# Fitting a minibinder to a bacterial single-stranded DNA-binding protein

How does a helical binder cover greasy side chains without stranding the charged groups beside them? That is the problem at this site on a bacterial single-stranded DNA-binding protein, where strands present leucine, isoleucine and tyrosine among lysine, arginine and glutamate. All structures and outcomes here are a model's predictions, plausible but untested by experiment.

Target sequence: MAVGRGTLNKVLLIGRLGADPEYRVAPNGAPVVNFNLATNIVWRDQEGNQQERTDWHRVVAWRQLAETANQFLKKGSRVYVEGRLQTRTYEDRNGVRRWVTEVVAEKIQFLDTKGEVTVEEEPAPPPPEMLEESPEEDIPF

Starting binder, 69 residues: SRERRREDRFVRESARRLRAEGGSDELVAILEEFARLARREGATPKAFFKVIGHVLAVLIRQARIEAAQ

Co-folded model of the target and the binder:
């Protein structure tokens, strides 16, 4: 139940981490972890050619989830994430207002076996560390 | 395989339960899509059942909200 006022904010994702999670402790003492999760969409264009697009989602996890994610997740980990969207604004160095939408994780389910390495043929593409732009724009990574 | 049959049965039972709670065809389609995606990403059998359980709980909650309106 999102809220008793008739709204719903729920996100469900299955994807792969592009890099190891970034762990820190917030000023209030709460552990927090950030990671980028890749999801892929495949389609055929009007000429019949197969196309593929990777979308990146900024995931934030707090407290117990943060500790677990930091301990077990690494670049290439495959996970199910359940959470909610949270959008914040900030002003960049040029004074321009920017919007960042994050998925605040409520559940994370690991999909692969811990420590097992299969063939690395399809690792998630690494995200640029400068992903401060709107998630609605195409990002060529 | 026997494991694939168990997973398929669990998804069918989950879909049936979702419909019994008032779930729409659209909600069932979401459940089935997550089953497909979990397999595509190589979920172990244990992880598969857990993911479907998580998704089902969310969808049943949504179905109950819609039924109360």
């Amino acid at each position: 139940m999102a809220v008793g006022r008739g709204t719903l904010n729920k996100v469900l994702l299955i994807g792969r981490l592009g890099a190891d999670p970034e762990y820190r402790v917030a000023p209030n003492g709460a552990p927090v972890v950030n990671f980028n999760l890749a999801t892929n969409i495949v389609w055929r264009d009007q000429e019949g050619n197969q196309q593929e697009r990777t979308d990146w989602h900024r995931v934030v996890a707090w407290r117990q989830l943060a500790e677990t994610a930091n301990q077990f997740l690494k670049k290439g980990s495959r996970v199910y994430v359940e959470g909610r969207l949270q959008t914040r604004t900030y002003e960049d160095r040029n004074g321009v207002r920017r919007w960042v939408t994050e998925v605040v994780a409520e559940k994370i389910q690991f999909l692969d076996t811990k420590g097992e390495v299969t063939v690395e043929e399809e690792p998630a593409p690494p995200p640029p560390e400068m992903l401060e732009e709107s998630p609605e724009e195409d990002i060529p990574f | 395989s026997r494991e694939r049959r168990r997973e398929d049965r669990f998804v069918r039972e989950s879909a049936r339960r979702l419909r019994a709670e008032g779930g729409s065809d659209e909600l069932v389609a979401i459940l089935e899509e997550f089953a497909r995606l979990a397999r595509r990403e190589g979920a172990t059998p244990k992880a598969f059942f857990k993911v479907i359980g998580h998704v089902l709980a969310v969808l049943i909650r949504q179905a109950r909200i819609e039924a109360a309106q």

The binder lays its second and third helices, and the loop between them, against target L12, I14, Y80, Q109 and L111. Edits are always to the binder. Each variant is compared with the reference, the best design so far.

## 1. T44D + K50R

Loop residue T44 makes a backbone hydrogen bond with target L111, and K50, on helix 3, rests against target Q109. Is this variant predicted to improve on the reference?

No, it is a large step backward, with no reliable pose. Aspartate may disturb the loop, or arginine may fit poorly, but their effects cannot be separated.

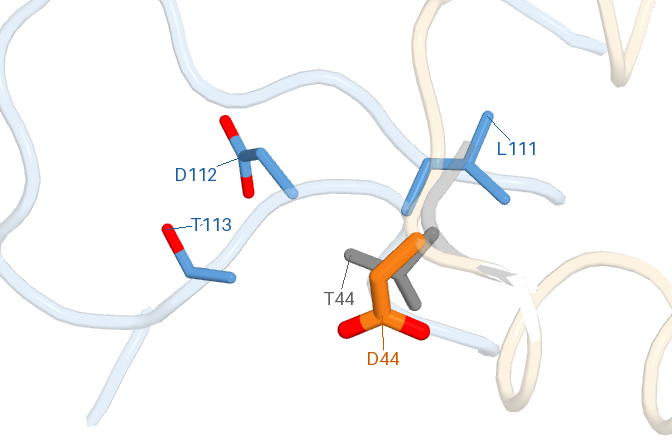
T44D overlaid on the reference pose near target L111, D112 and T113, with the old side chain gray, the new one orange and target residues blue. The close-ups each come from a single predicted structure, whose polar contacts are dashed; some don't hold up in repeat predictions, and the text doesn't count them.

## 2. F49H

F49, on helix 3, has no lasting contact with the target. Would histidine be worth keeping?

Yes, predicted binding improves, and the variant becomes the reference. H49 also stays clear of the target, so contacts do not explain the gain.

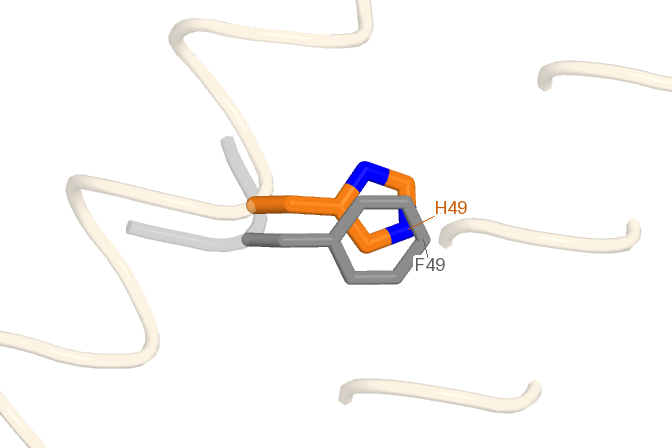
F49H, with no target residue close enough to draw.

## 3. E41F + K50R + V58A

E41, on helix 2, lies against target I14 and R78. K50 meets target Q109, and V58, on helix 3, covers target L12. Are these edits bad news?

Yes, the prediction is far worse, and the binder finds no dependable placement. Losing an acid beside an arginine, or shrinking a hydrophobic contact, could contribute.

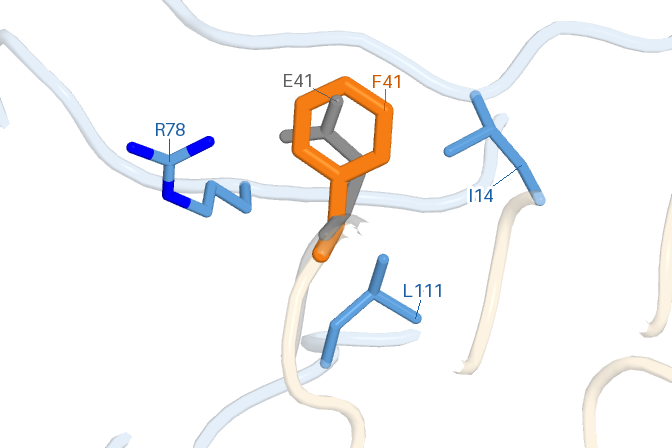
E41F overlaid on the reference pose near target I14, R78 and L111.

## 4. G42S

Loop residue G42 only grazes target L111. Does the model rate serine an improvement?

No, it is a step backward. S42 still grazes L111, but the backbone bond to that residue passes from binder T44 to A43, whose packing shifts from L111 to target D112. Binder L37 also leaves target I14. The loop probably relies on glycine's backbone freedom.

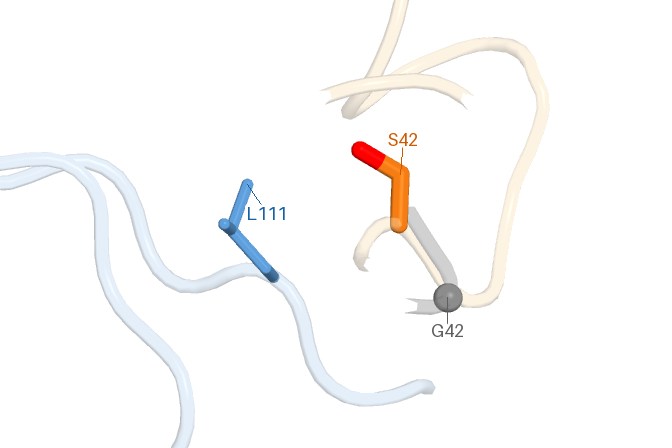
G42S beside target L111.

## 5. K50E

K50 leans on target Q109. Would reversing its charge be worthwhile?

No, predicted binding declines. E50 still reaches Q109, so charge is a likelier cause than lost packing: the acid may be repelled by nearby target E116.

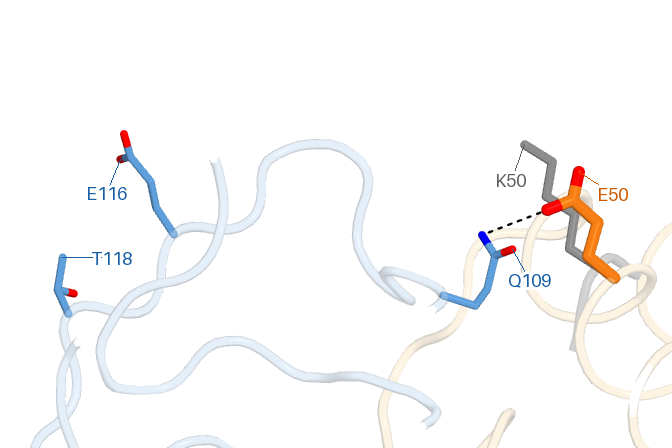
K50E with target Q109, E116 and T118.

## 6. K50Y

The same lysine against target Q109 becomes an aromatic residue. Is that bad news?

Yes, the prediction is much worse, with no trustworthy pose. In these surroundings, a rigid ring may be harder to accommodate than a flexible chain.

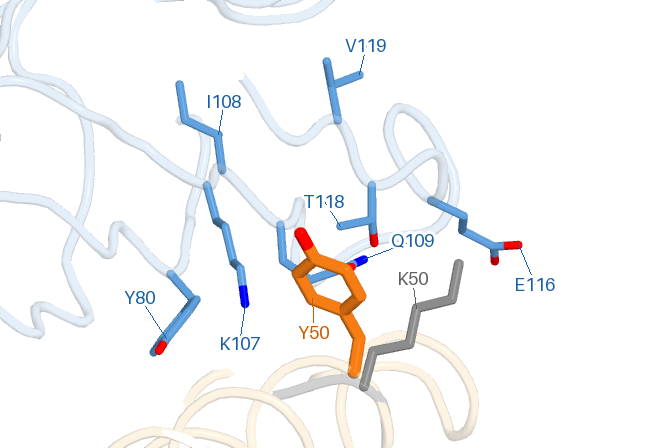
K50Y overlaid on the reference pose near target Y80, K107, Q109 and E116.

## 7. A38D + V55E

A38, on helix 2, brushes target I14, while V55, on helix 3, sits against target L12 and Y80. Is this variant a predicted improvement?

No, it falls far behind and has no settled pose. Both edits put acids against hydrophobic surface, where giving up their water is probably costly.

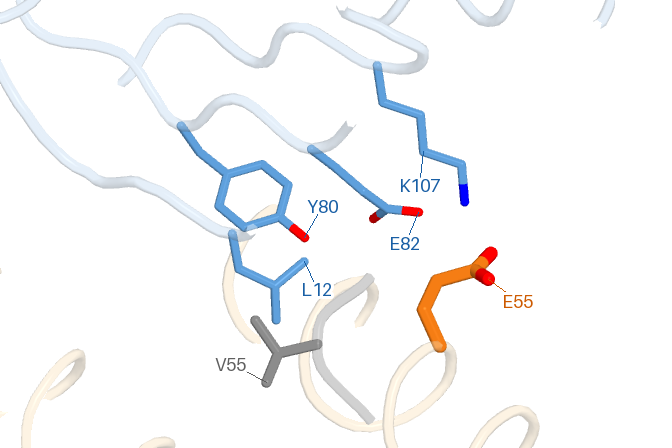
V55E overlaid on the reference pose near target L12, Y80, E82 and K107.

## 8. G42A + A47L

G42 skims target L111, and A47, early in helix 3, nestles against it. Would larger side chains be worth keeping?

No, predicted binding declines sharply, and the placement becomes uncertain. Alanine may constrain the loop, and leucine may crowd L111.

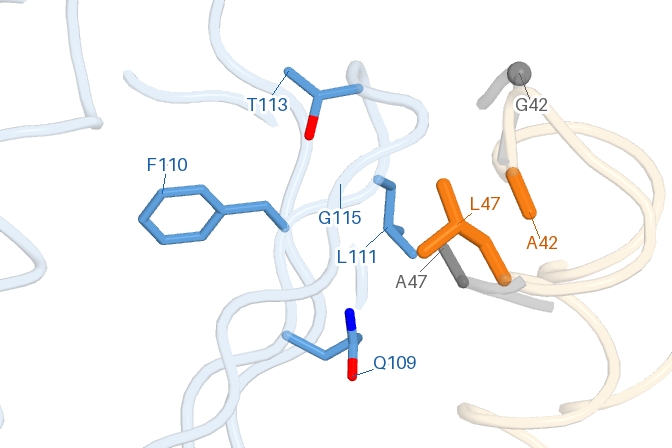
A47L and G42A with target Q109, F110 and L111.

## 9. V58A

V58 covers target L12. Is trimming it bad news?

Yes, this edit alone makes the prediction far worse, leaving no reliable pose. Alanine is probably too short to cover the leucine. This loss could also be enough to account for variant 3.

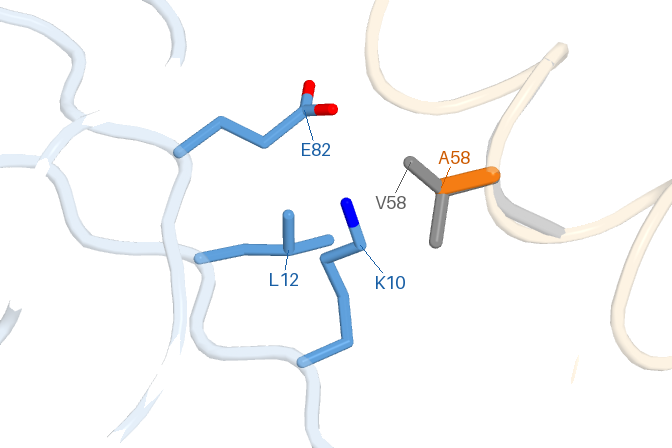
V58A overlaid on the reference pose near target K10, L12 and E82.

## 10. A47I

A47 fits against target L111. Is isoleucine expected to improve on it?

No, it is a large step backward, without a convincing pose. Together with variant 8, this suggests too little room for a bulky side chain, however well its greasiness matches leucine.

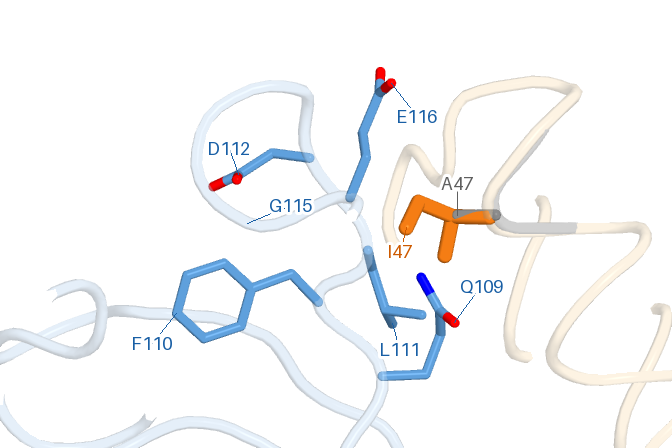
A47I overlaid on the reference pose near target Q109, F110 and L111.

## 11. R40F + E41Q + H54F

On helix 2, R40 grazes target N40 and E41 meets target I14 and R78. H54, on helix 3, lies against target Y80 and K107. Would these edits be worth adopting?

No, predicted binding drops steeply, with no dependable pose. Removing charged and polar groups may suit this mixed surface poorly, though no single edit can be blamed.

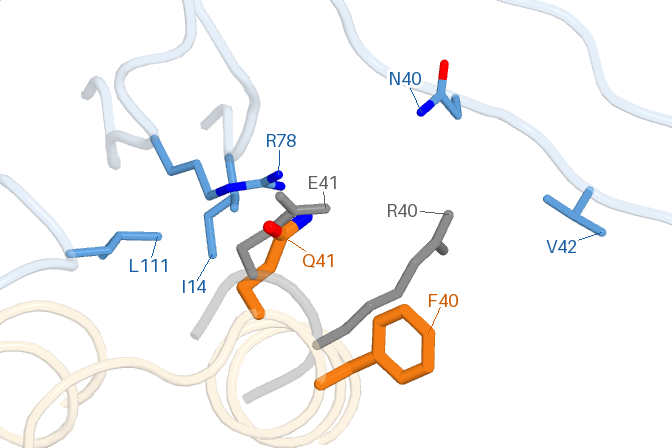
E41Q and R40F overlaid on the reference pose near target I14, N40 and R78.

## 12. I30R + R61K

I30, on helix 2, makes no steady contact. R61, on helix 3, sits close to another positive charge, target K10. Is this pair bad news?

No, it is good news: the prediction improves, and this becomes the reference. Neither new residue holds a target contact, and binder F34 loses touch with target Y80. Lysine is still positive but no longer sits against K10, which may ease repulsion. R30 could also contribute.

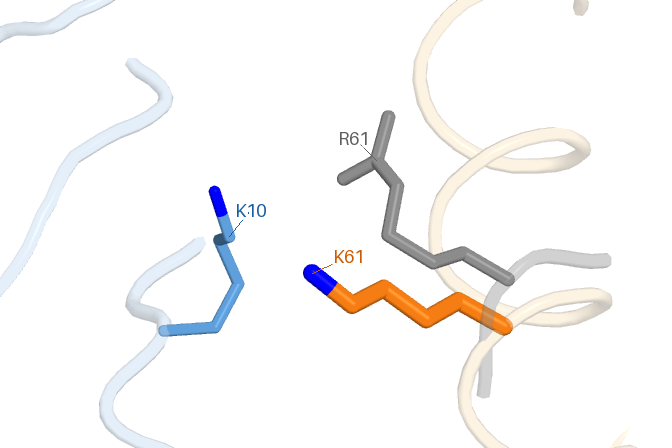
R61K near target K10.

## 13. P45S + K50Y + K61R

P45, at the start of helix 3, and K61 have no lasting target partners, while K50 touches target Q109. Is this variant a predicted improvement?

No, it is much worse, and no pose is credible. It repeats the tyrosine of variant 6, restores arginine near target K10 and removes a proline that may shape the helix start. Any of these could matter.

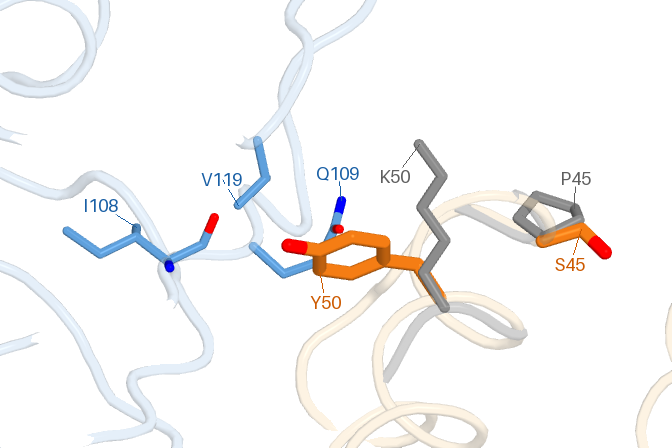
K50Y and P45S overlaid on the reference pose near target I108, Q109 and V119.

## 14. K50Y + V58T

K50 contacts target Q109, and V58 lies against target K10 and L12. Would this pair be worth keeping?

No, predicted binding declines. Y50 reaches target Y80, Q109, T118 and E120, hydrogen bonding to the last, and T58 keeps valine's partners. Binder A47 gains Q109 and K61 gains target L8. However, binder T44 and A47 lose their hold on target L111, and H54 leaves Y80. These losses, or threonine's polarity beside L12, may outweigh the gains.

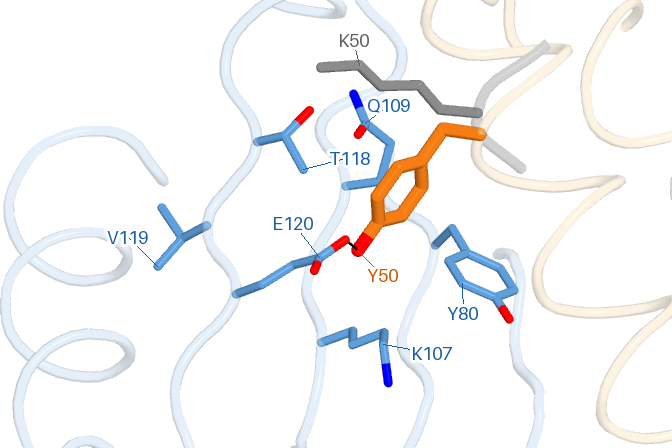
K50Y with target Y80, Q109, T118 and E120.

## 15. G42A + K50L

G42 lightly touches target R78 and L111, and K50 rests on target Q109. Are these edits bad news?

Yes, the prediction is far worse. L50 keeps Q109 and A42 grazes L111, while binder E41 trades its backbone hydrogen bond to R78 for a salt bridge. As with G42S, the L111 backbone bond moves from binder T44 to A43, which now packs against target D112. The recurring shift points to the loss of glycine, although leucine may add to the cost.

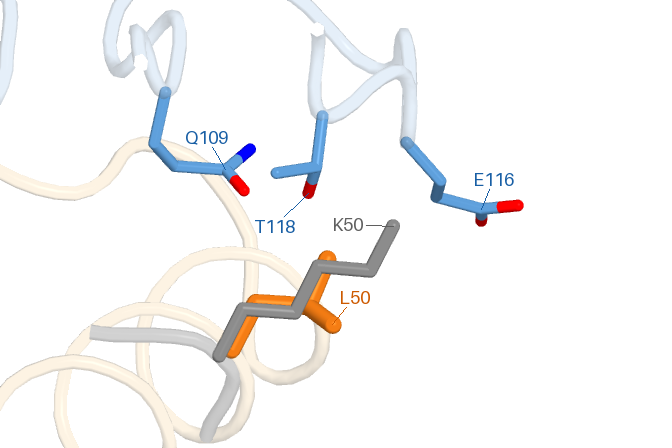
K50L with target Q109, E116 and T118.

## 16. A38L + K50R + H54R

A38 brushes target I14, K50 meets target Q109, and H54 sits against target Y80 and K107. Does the model favor this variant over the reference?

No, it is a large step backward, with no reliable placement. Leucine may crowd I14, or the neighboring arginines may repel each other. Every variant containing K50R has fared badly, but none isolates it.

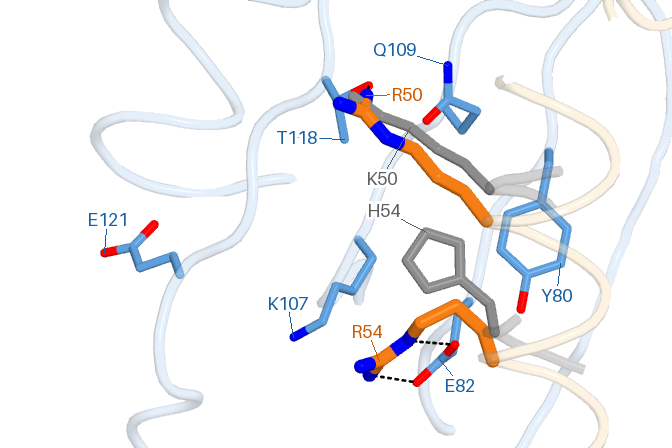
H54R and K50R with target Y80, E82, K107 and Q109.

## 17. A43F

Loop residue A43 tucks against target L111. Would phenylalanine be worth keeping?

No, predicted binding falls sharply, and the pose is unresolved. As at position 47, a large side chain probably cannot fit where the binder approaches L111 so closely.

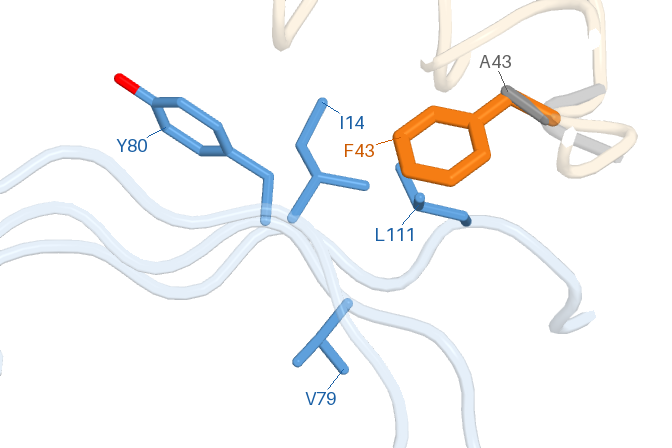
A43F overlaid on the reference pose near target I14, V79, Y80 and L111.

## 18. F34Y + K50Y + H54R

F34, on helix 2, covers target L12 and I14. K50 touches target Q109, and H54 meets target Y80 and K107. Is this combination bad news?

No, it is good news: predicted binding improves, and the variant becomes the reference. Y34 keeps its packing and adds a hydrogen bond to the L12 backbone. Y50 spans Y80 and Q109. R54 keeps histidine's partners and forms a salt bridge with target E82, despite the like charges of nearby K10 and K107. Binder A47 gains Q109 and K61 gains target L8, while V55 leaves Y80.

The new polar bonds plausibly drive the gain, but no edit is isolated. K50Y and H54R both appear in poorer variants, so their value may depend on their companions.

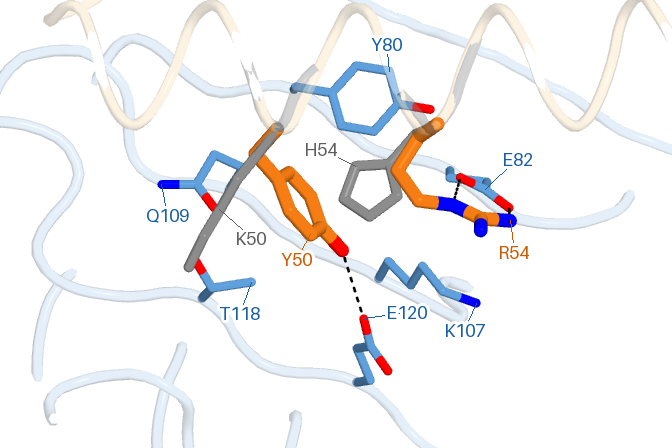
H54R and K50Y with target Y80, E82, K107 and Q109, the old binder overlaid on the new pose.

## The best design and what the target wants

Variant 18 is the best overall, carrying I30R + F34Y + F49H + K50Y + H54R + R61K. It is predicted to bind far better than the starting design, and its interface is modelled with confidence.

Final sequence: SRERRREDRFVRESARRLRAEGGSDELVARLEEYARLARREGATPKAFHYVIGRVLAVLIKQARIEAAQ

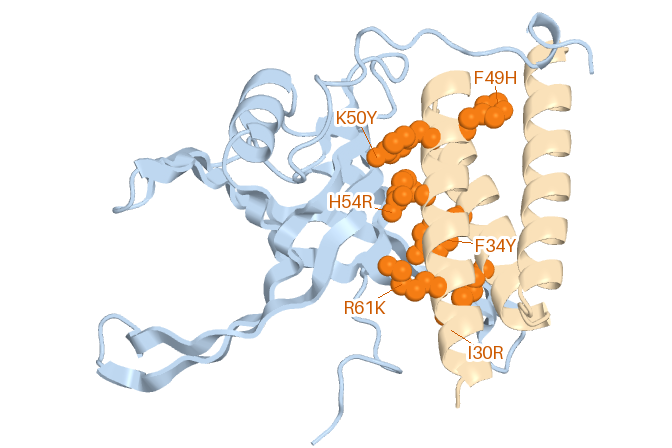
The final complex, with the target pale blue, the binder pale orange and side chains that differ from the start as orange spheres.

The predictions favor hydrophobic cover for target L12, I14 and Y80, supplied by binder Y34, L37, V51, V55 and V58. Valine at 58 fares much better than alanine. Around target L111 they favor small residues: glycine at binder position 42 and alanine at 43 and 47.

At the edges, the favored design matches polar partners. Binder Y34 bonds to the target L12 backbone, E41 pairs with target R16 and bonds to the R78 backbone, and R54 pairs with target E82. Tyrosine at 50 is favored only in company with Y34 and R54. The end of helix 3 rests on target L8, with lysine at binder position 61.

The predictions argue against bulk beside target L111, replacing the loop glycine, shrinking V58 and putting an acid at binder position 50. Less directly, they also discourage acids facing the hydrophobic patch.